# Side-chain swaps in a nanobody designed against an actinomycete cyclase family protein

The target was a cyclase family protein from Actinomycetes. Its binding site combined strands, short helical segments and adjoining loops, with small nonpolar residues lying among charged ones.

Target sequence: MPVFPGDPGFAAEPAATVAGDGFAVTRLHLGTHTGTHVDAPAHVVPGGPTVEELPLELFSGTALVLDVRGRAVIEAEDVRPAAGARIVLLRTGWDGFAGTGREFDHPFLTAAAARALRAGGTRTTGIDAASVDGPGTLAAHRVLLGTRPDPGVVVENLRGLEGLPAEVEFCAFGWALTGGDGSPVRAVARPAR

Starting nanobody (VHH) sequence: QVQLVESGGALVQPGGSLRLSCAASGFTGPFSLSRWYRQAPGKEREWVAGIFRSGSDKSYEDSVKGRFTISRDDARNTVYLQMNSLKPEDTAVYYCAKLGGGRADDLKDYWGQGTQVTVSS

Predicted complex (target, then binder):
Amino acid sequence: MPVFPGDPGFAAEPAATVAGDGFAVTRLHLGTHTGTHVDAPAHVVPGGPTVEELPLELFSGTALVLDVRGRAVIEAEDVRPAAGARIVLLRTGWDGFAGTGREFDHPFLTAAAARALRAGGTRTTGIDAASVDGPGTLAAHRVLLGTRPDPGVVVENLRGLEGLPAEVEFCAFGWALTGGDGSPVRAVARPAR
Amino acid sequence: QVQLVESGGALVQPGGSLRLSCAASGFTGPFSLSRWYRQAPGKEREWVAGIFRSGSDKSYEDSVKGRFTISRDDARNTVYLQMNSLKPEDTAVYYCAKLGGGRADDLKDYWGQGTQVTVSS
Repeated sequence: MPVFPGDPGFAAEPAATVAGDGFAVTRLHLGTHTGTHVDAPAHVVPGGPTVEELPLELFSGTALVLDVRGRAVIEAEDVRPAAGARIVLLRTGWDGFAGTGREFDHPFLTAAAARALRAGGTRTTGIDAASVDGPGTLAAHRVLLGTRPDPGVVVENLRGLEGLPAEVEFCAFGWALTGGDGSPVRAVARPAR
Repeated sequence: QVQLVESGGALVQPGGSLRLSCAASGFTGPFSLSRWYRQAPGKEREWVAGIFRSGSDKSYEDSVKGRFTISRDDARNTVYLQMNSLKPEDTAVYYCAKLGGGRADDLKDYWGQGTQVTVSS
């Protein structure tokens, strides 16, 4: 599972096995932002909404897949077509670099691009890269996530945006973690209708 | 040869209602999302409302939520903006738009000529 540098590592160990116990159980150790995951405003805003407090429509609905491949920096002009989409999935193609040593050299949003997304009604922003931000900053996160009364979410480490049509039905519910600043998700999409 | 033509702009009193129409012709390609924008005098053009081709998901800028409703009629290839409880600050030229992808995208942006809405007593 992808782990952002400096975050808690992923570990999994058997607690029971089918062969030994008649059923399998695995103990997991992971961060709330390990692998494909959703960020809640509590991730960057003290006292912000946690994952279990957020409106469910932030985690599912019709999404626009926006192709931003070939950009090192995603600027406000690049997200112009997102206006009117509550859920936007940014296709950078960086899921193709997983395990290559380049997975953290990904494109990122400027703060202005994040503001443009929210100004156009976007409240859920997904990306097929490790982060919406570049190194050393959370500026895009803060803008996208916001807080009460108008929170947003961010979904990172998406995979498989290549080949999707522009309009899809998207779902990425997290665990209902009390106090959760984020959660692992299984993000899925299918063509709309 | 996409063409977008807005209509329905008028002078109305505060509290009044208008219905704007955006008729599209030559519409092809992957434009899944139709939008309304407005531009008040001396202001930048701002997004107002959007609707996906599926028709089920609609979105609104905060200041118009609960007052404006976007809808579509596929048979007429037309998108509508129903504007209720109009306020003087809603005074603007209203545009419909279909926007292409990012900078490297082959798709072009398409804008109508605009229709004037004036809300004053």

In the starting model, the binder's CDR1 and framework residue W47 covered the target's P81–A85 stretch, CDR2 lay across the strands bearing target T62 and E167, and CDR3 reached toward target R80. All structures and binding effects described here were computed, and only experiments could confirm them. Each round made one or more swaps in the working design, meaning the best design up to that point.

## 1. D57Q

Binder D57, in CDR2, rested against target T62 and formed a salt bridge with target R86. In the presence of D57Q, predicted binding appeared essentially unaffected, and the swap was not kept. Glutamine preserved the T62 contact but gave up the salt bridge, suggesting that this bridge, as aspartate made it, contributed little.

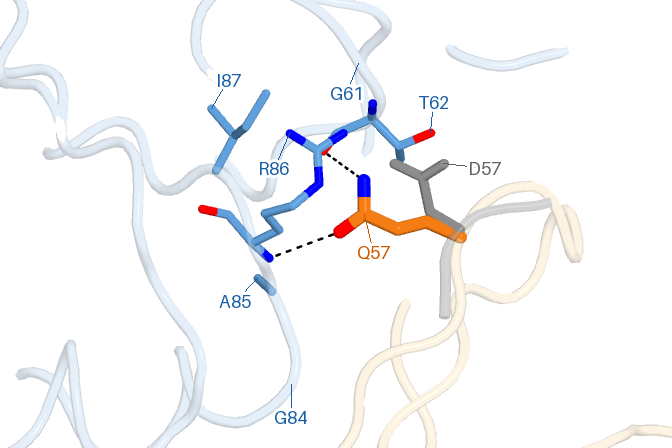
D57Q near target T62 and R86, with the old side chain in gray, the new one in orange and target residues in blue. Each close-up shows one of several predicted models, with close polar atoms joined by dashes; the text goes by what most predictions agree on, which may be fewer bonds.

## 2. D105E

Binder D105, in CDR3, had no persistent contact with the target. Under D105E, predicted binding was better, and the variant became the working design. Glutamate carries the same charge one methylene farther out, but it also found no steady partner, so the contacts did not explain the gain.

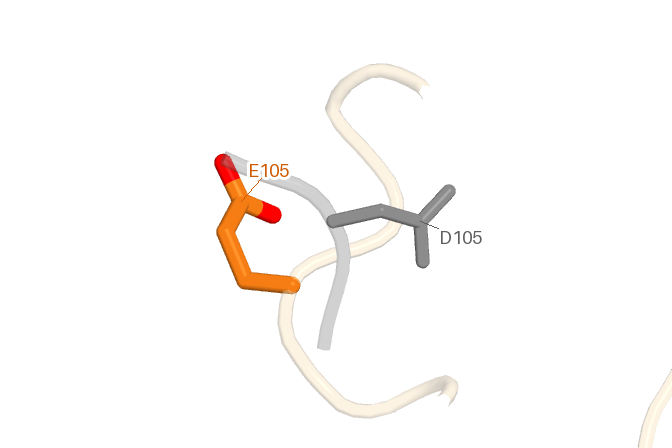
D105E, with no target residue near enough to be drawn.

## 3. D57E

This round lengthened binder D57, which touched target T62 and paired with target R86. Set against the working design, D57E was computed to bind far better, and it was carried forward. Glutamate retained those contacts and added a hydrogen bond to the T62 backbone. The pose shifted, bringing binder S54 against target A192 and binder L99 against target L64, although binder R35 and S56 gave up hydrogen bonds. The extra reach probably let the carboxylate serve the backbone and the arginine together.

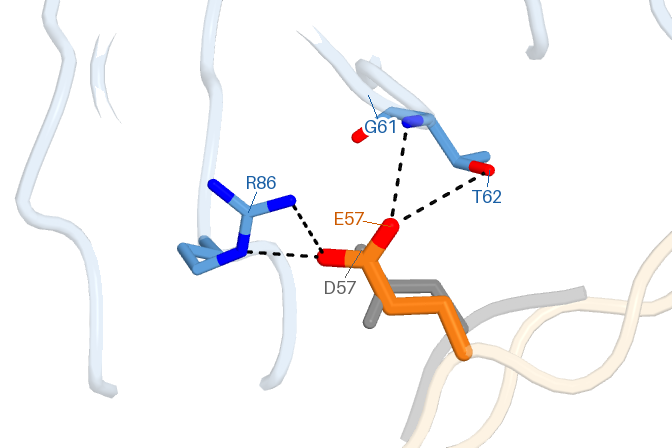
D57E beside target G61, T62 and R86.

## 4. R35W

Binder R35, in CDR1, lay against target P81 and A83 and hydrogen-bonded to the P81 backbone. Swapped into the working design, R35W severely impaired predicted binding and was discarded. Tryptophan touched the same residues but bonded to the A83 backbone instead. The pose moved, and despite new contacts elsewhere, binder S54 lost its backbone bond to target E167 and binder L99 left target L64. The rigid indole may have fitted poorly where flexible arginine could adapt.

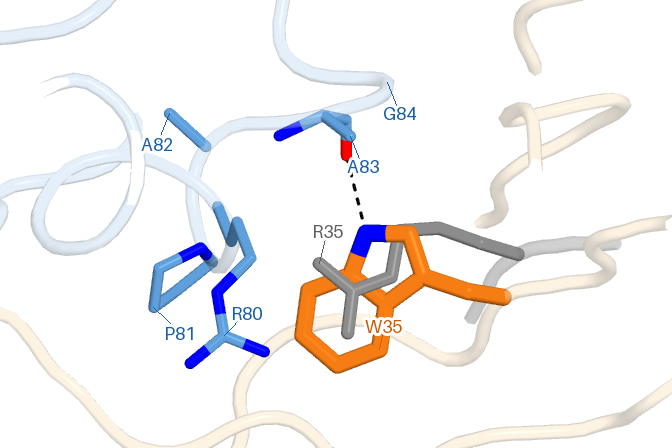
R35W along the target stretch from R80 to G84.

## 5. F52I and A104M

Binder F52, in CDR2, covered target T62, A63, L64, A85 and E167, while binder A104, in CDR3, touched target V65. In this binder, F52I with A104M sharply reduced predicted binding, and neither was kept. The variant could not be placed reliably on the target. Losing the broad aromatic face was a plausible cause, but crowding by methionine could not be excluded.

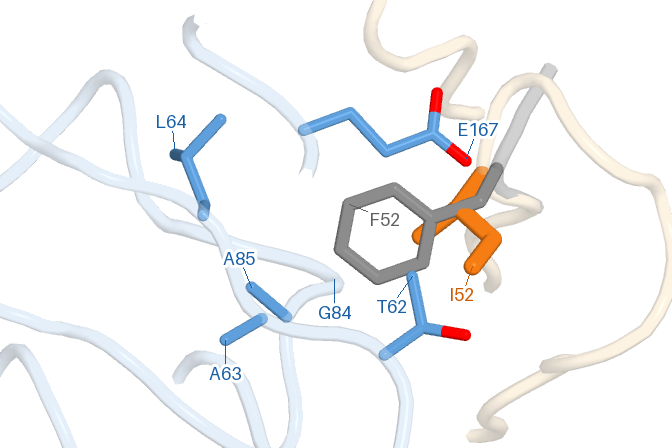
F52I near target T62, L64, A85 and E167, with the variant laid onto the earlier design's pose.

## 6. A104P

Binder A104, whose methyl side chain sat near target V65, was changed to proline. In the presence of A104P, predicted binding appeared diminished, so alanine stayed. Proline made no lasting contact, and binder S54 parted from target A192. In this design, the constrained proline backbone may have drawn CDR3 away from the target.

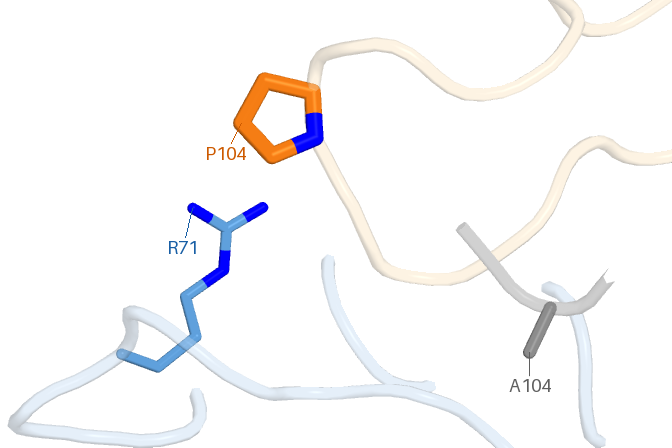
A104P near target R71, with the old binder laid onto the new pose.

## 7. R53Y

Binder R53, in CDR2, only grazed target E167. Under R53Y, predicted binding was far worse, and the swap was rejected. No dependable pose emerged. The slight original contact hardly explained so large a loss, though arginine may have offered longer-range attraction to E167 or supported the shape of CDR2.

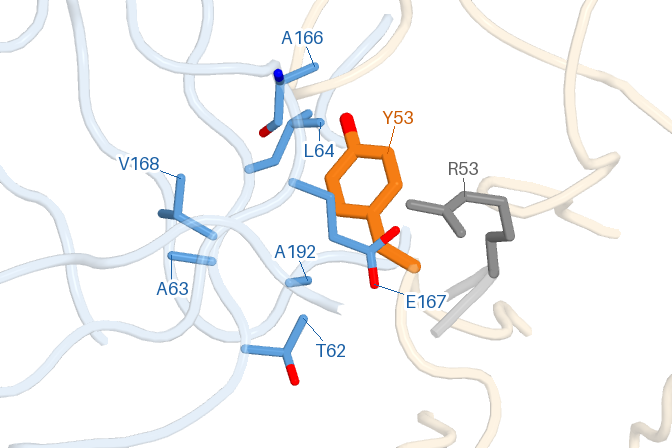
R53Y near target A166, E167 and V168, with the variant superimposed on the earlier design's pose.

## 8. E57Y

Binder E57, which bonded to the backbone of target T62 and paired with target R86, was replaced by tyrosine. Compared with the working design, E57Y was predicted to bind far worse, and glutamate remained. The model gave no trustworthy arrangement of the complex. A bulky neutral ring probably could not stand in for the slender, charged side chain.

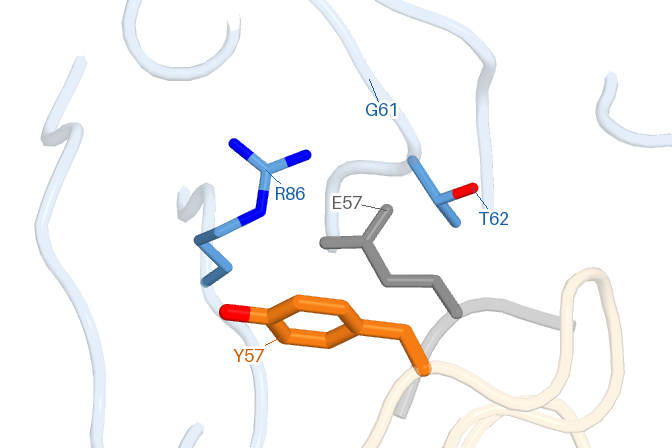
E57Y beside target G61, T62 and R86.

## 9. G102E

Binder G102, in CDR3, shared a backbone-to-backbone hydrogen bond with target A166. Introduced into the working design, G102E did not appreciably alter predicted binding and was not adopted. Glutamate touched target L64, and its backbone bonded to that of target D67 instead. Binder L33 also gained contact with L64, while binder L99 and A104 lost their hold on target L64 and V65, respectively. The gains and losses apparently cancelled.

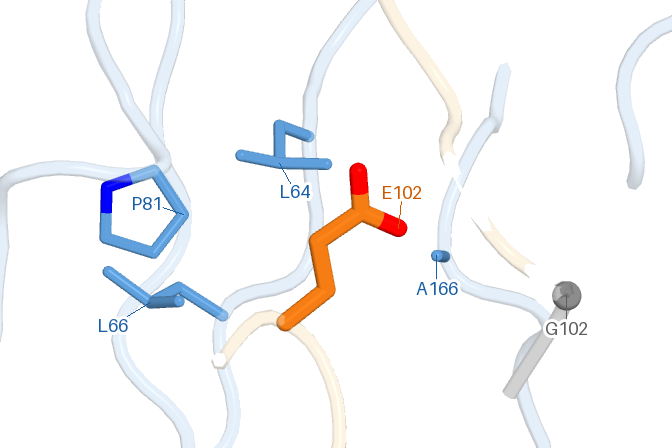
G102E near target L64, L66, P81 and A166, with the old binder laid onto the new pose.

## 10. R35N and E57R

Binder R35 held the backbone of target P81, and binder E57 engaged target T62 and R86. In this binder, R35N with E57R greatly reduced predicted binding, and both were dropped. The binder's placement became uncertain. Asparagine may have been too short to reach P81, and the new arginine may have been repelled by target R86, but the effects could not be separated.

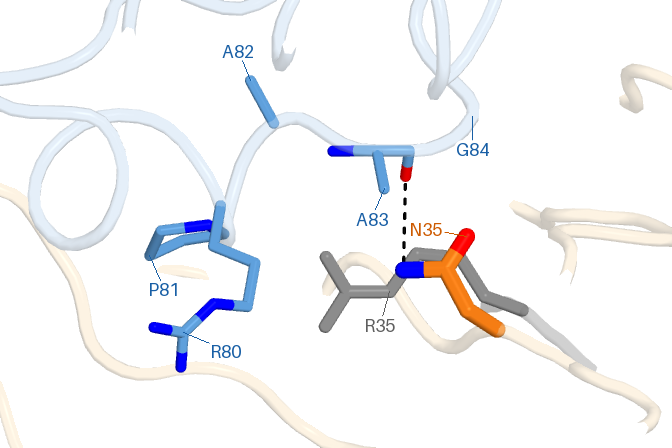
R35N along the target stretch from R80 to G84.

## 11. S32H and F52H

Binder S32, in CDR1, brushed target A166 and E167, while binder F52 covered the neighbouring patch around target L64. In the presence of S32H and F52H, predicted binding appeared greatly diminished, and the working design stood. No convincing pose was found. Histidine is smaller and more polar than phenylalanine, yet bulkier than serine, so weaker packing, crowding or both could have been responsible.

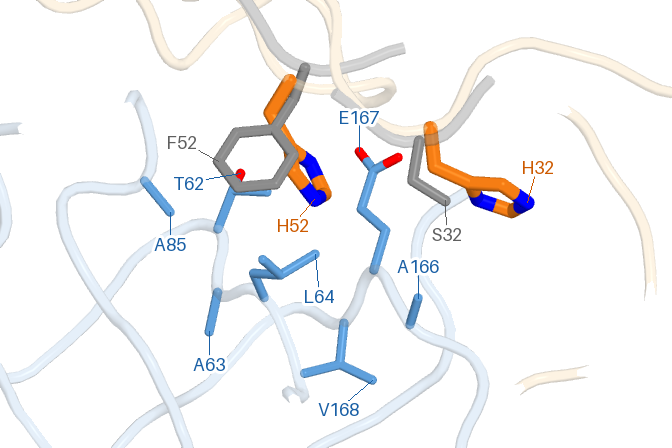
F52H and S32H near target L64, A166 and E167, with the variant laid onto the earlier design's pose.

## 12. G55T and D109E

Binder G55, in CDR2, had no stable target contact, and binder D109, in CDR3, only skimmed target P81. Under G55T and D109E, predicted binding was better, and both entered the working design. T55 nestled against target T62, hydrogen-bonded to it, and bonded through its own backbone to target E167. E109 settled against P81. Elsewhere, binder Y37 met target A83, binder A104 formed a backbone bond with target L164, and binder R35 traded packing for a bond to the A83 backbone. Either swap could have helped by filling out the interface.

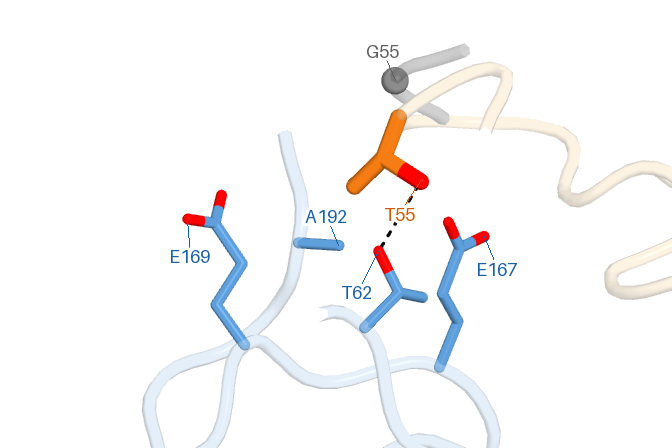
G55T among target T62, E167, E169 and A192.

## 13. S54N and E109L

Binder S54, in CDR2, hydrogen-bonded to target E167 and touched target A192 and R193, while binder E109 leaned on target P81. Relative to the working design, S54N with E109L was computed to bind worse, and the pair was set aside. Asparagine kept serine's contacts and added packing against E167, whereas leucine lost touch with the target. That pointed tentatively to position 109, although neither swap was tested alone.

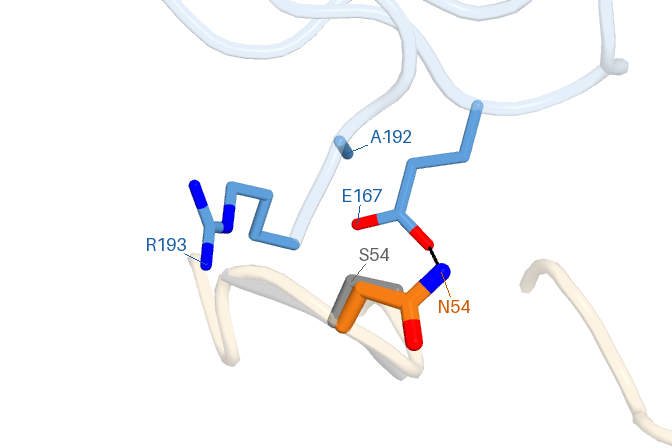
S54N beside target E167, A192 and R193.

## 14. S32R and E105D

Binder S32 lay at the fringe of target A166 and E167. Binder E105 by now formed salt bridges with target R69 and R91, close to the like charge of target D67. Swapped into the working design, S32R and E105D strongly impaired predicted binding and were not retained. Binder R32 pressed against E167, while the shorter D105 kept R69, lost R91 and touched D67. Backbone bonds from binder T55 and A104 also disappeared. Reduced reach at 105 and added bulk at 32 were both plausible causes.

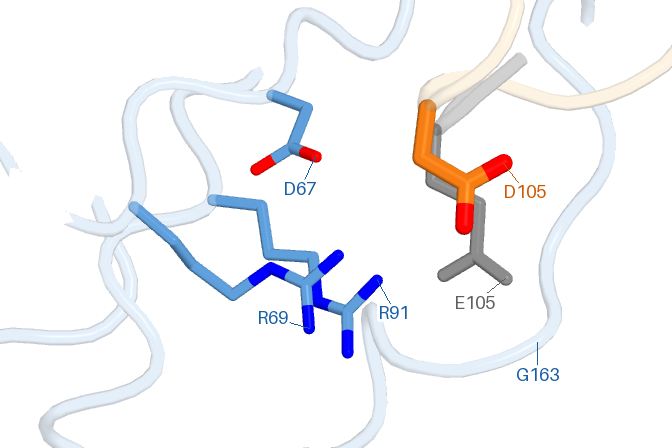
E105D among target D67, R69, R91 and G163.

## 15. A104P

Binder A104 now both touched target V65 and shared a backbone bond with target L164. In this binder, A104P left predicted binding about the same, and alanine was kept. Proline lost that bond, and binder E105 lost its bridge to target R69, but the ring lay against target V65, D67, P165 and A166. This packing, absent in round 6, probably offset the losses, which suggested that proline's cost depended on the surrounding design.

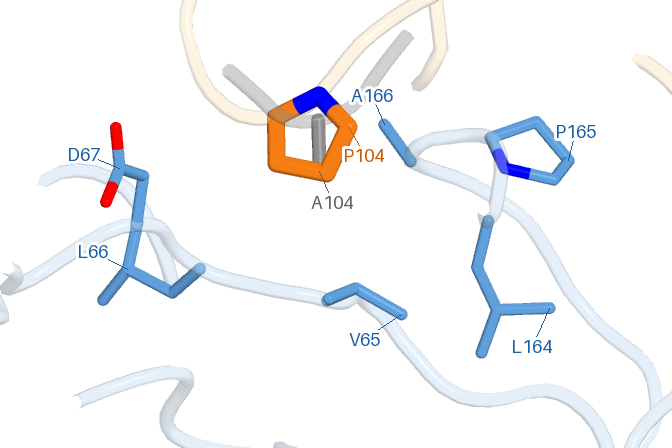
A104P near target V65, D67, L164, P165 and A166.

## 16. G102E

Binder G102 still bonded through its backbone to that of target A166. In the presence of G102E, predicted binding appeared unaffected, and glycine stayed. This time the bond to A166 survived, and the new side chain found no partner. The position seemed to contribute mainly through its backbone, which either residue could supply.

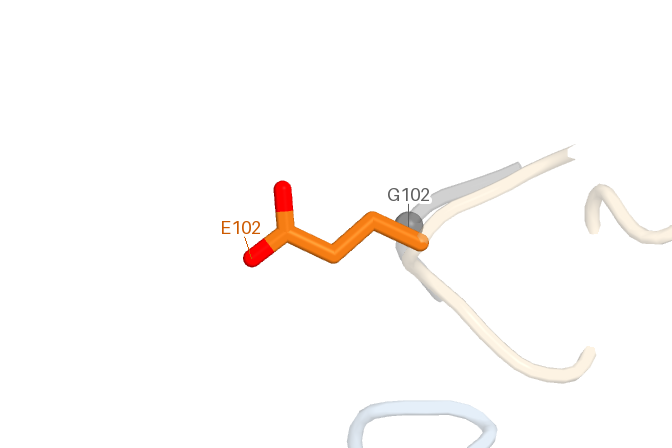
G102E, with no target residue close enough to be shown.

## 17. L99V

Binder L99, in CDR3, spanned target L64 and P81. Under L99V, predicted binding was about the same, and the working design was left unchanged. The shorter valine reached only P81, and binder L107 lost contact with target A166. Those lost contacts apparently carried little weight.

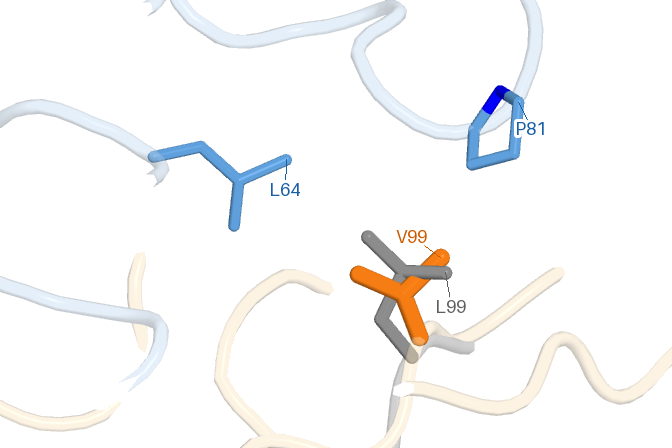
L99V beside target L64 and P81.

## 18. S32E

Binder S32, in marginal contact with target A166 and E167, was replaced by glutamate. Against the working design, S32E was predicted to bind far worse, and serine was retained. The variant had no well-defined pose. Repulsion from E167 may have contributed, but size was the feature shared with the histidine and arginine variants, which had also fared badly, albeit alongside other swaps.

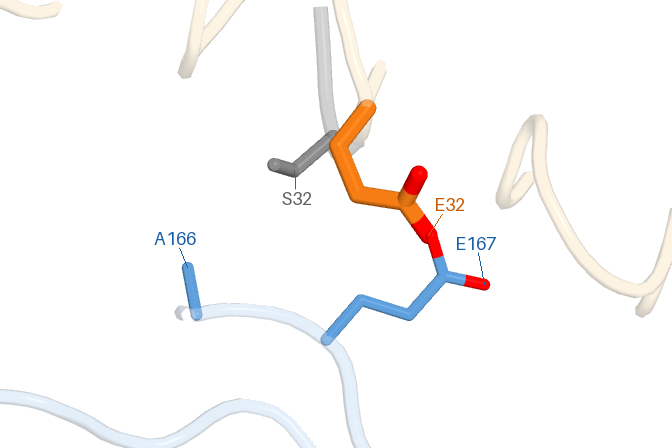
S32E near target A166 and E167, with the variant superimposed on the earlier design's pose.

## The final design and the target's preferences

The best design overall emerged from round 12 and carried G55T, D57E, D105E and D109E. It was predicted to bind far better than the start, and its interface was modelled with confidence.

Final sequence: QVQLVESGGALVQPGGSLRLSCAASGFTGPFSLSRWYRQAPGKEREWVAGIFRSTSEKSYEDSVKGRFTISRDDARNTVYLQMNSLKPEDTAVYYCAKLGGGRAEDLKEYWGQGTQVTVSS

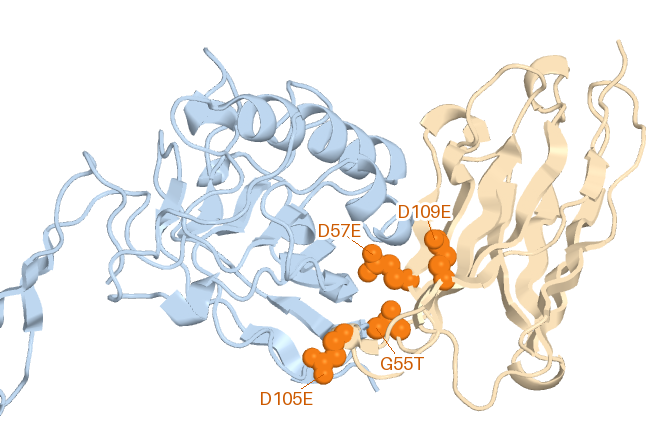
The whole final complex, with the target in pale blue, the binder in pale orange and the side chains that differ from the start as orange spheres.

The predictions favored long acidic side chains facing the target's arginines. Glutamate outperformed aspartate at binder position 57, where it engaged target T62 and R86, and at 105, where it eventually reached target R69 and R91. Threonine at 55 and glutamate at 109 were favored as a pair.

The rest of the modelled interface relied on an aromatic ring at binder position 52 over target T62–L64, a flexible hydrogen-bond donor such as arginine at 35 along the target backbone, and a small polar residue at 54 beside target E167. Binder W47, never varied, covered target A83, G84, G120 and G121, while binder positions 102 and 104 supplied backbone hydrogen bonds. Valine at 99 and glutamate at 102 were tolerated without benefit.

The predictions argued against tryptophan at binder position 35, tyrosine at 53 or 57, and enlarging the serine at 32. Replacing binder F52 or reversing the charge at 57 also looked unfavorable, though only in combined swaps, and proline at 104 was at best neutral.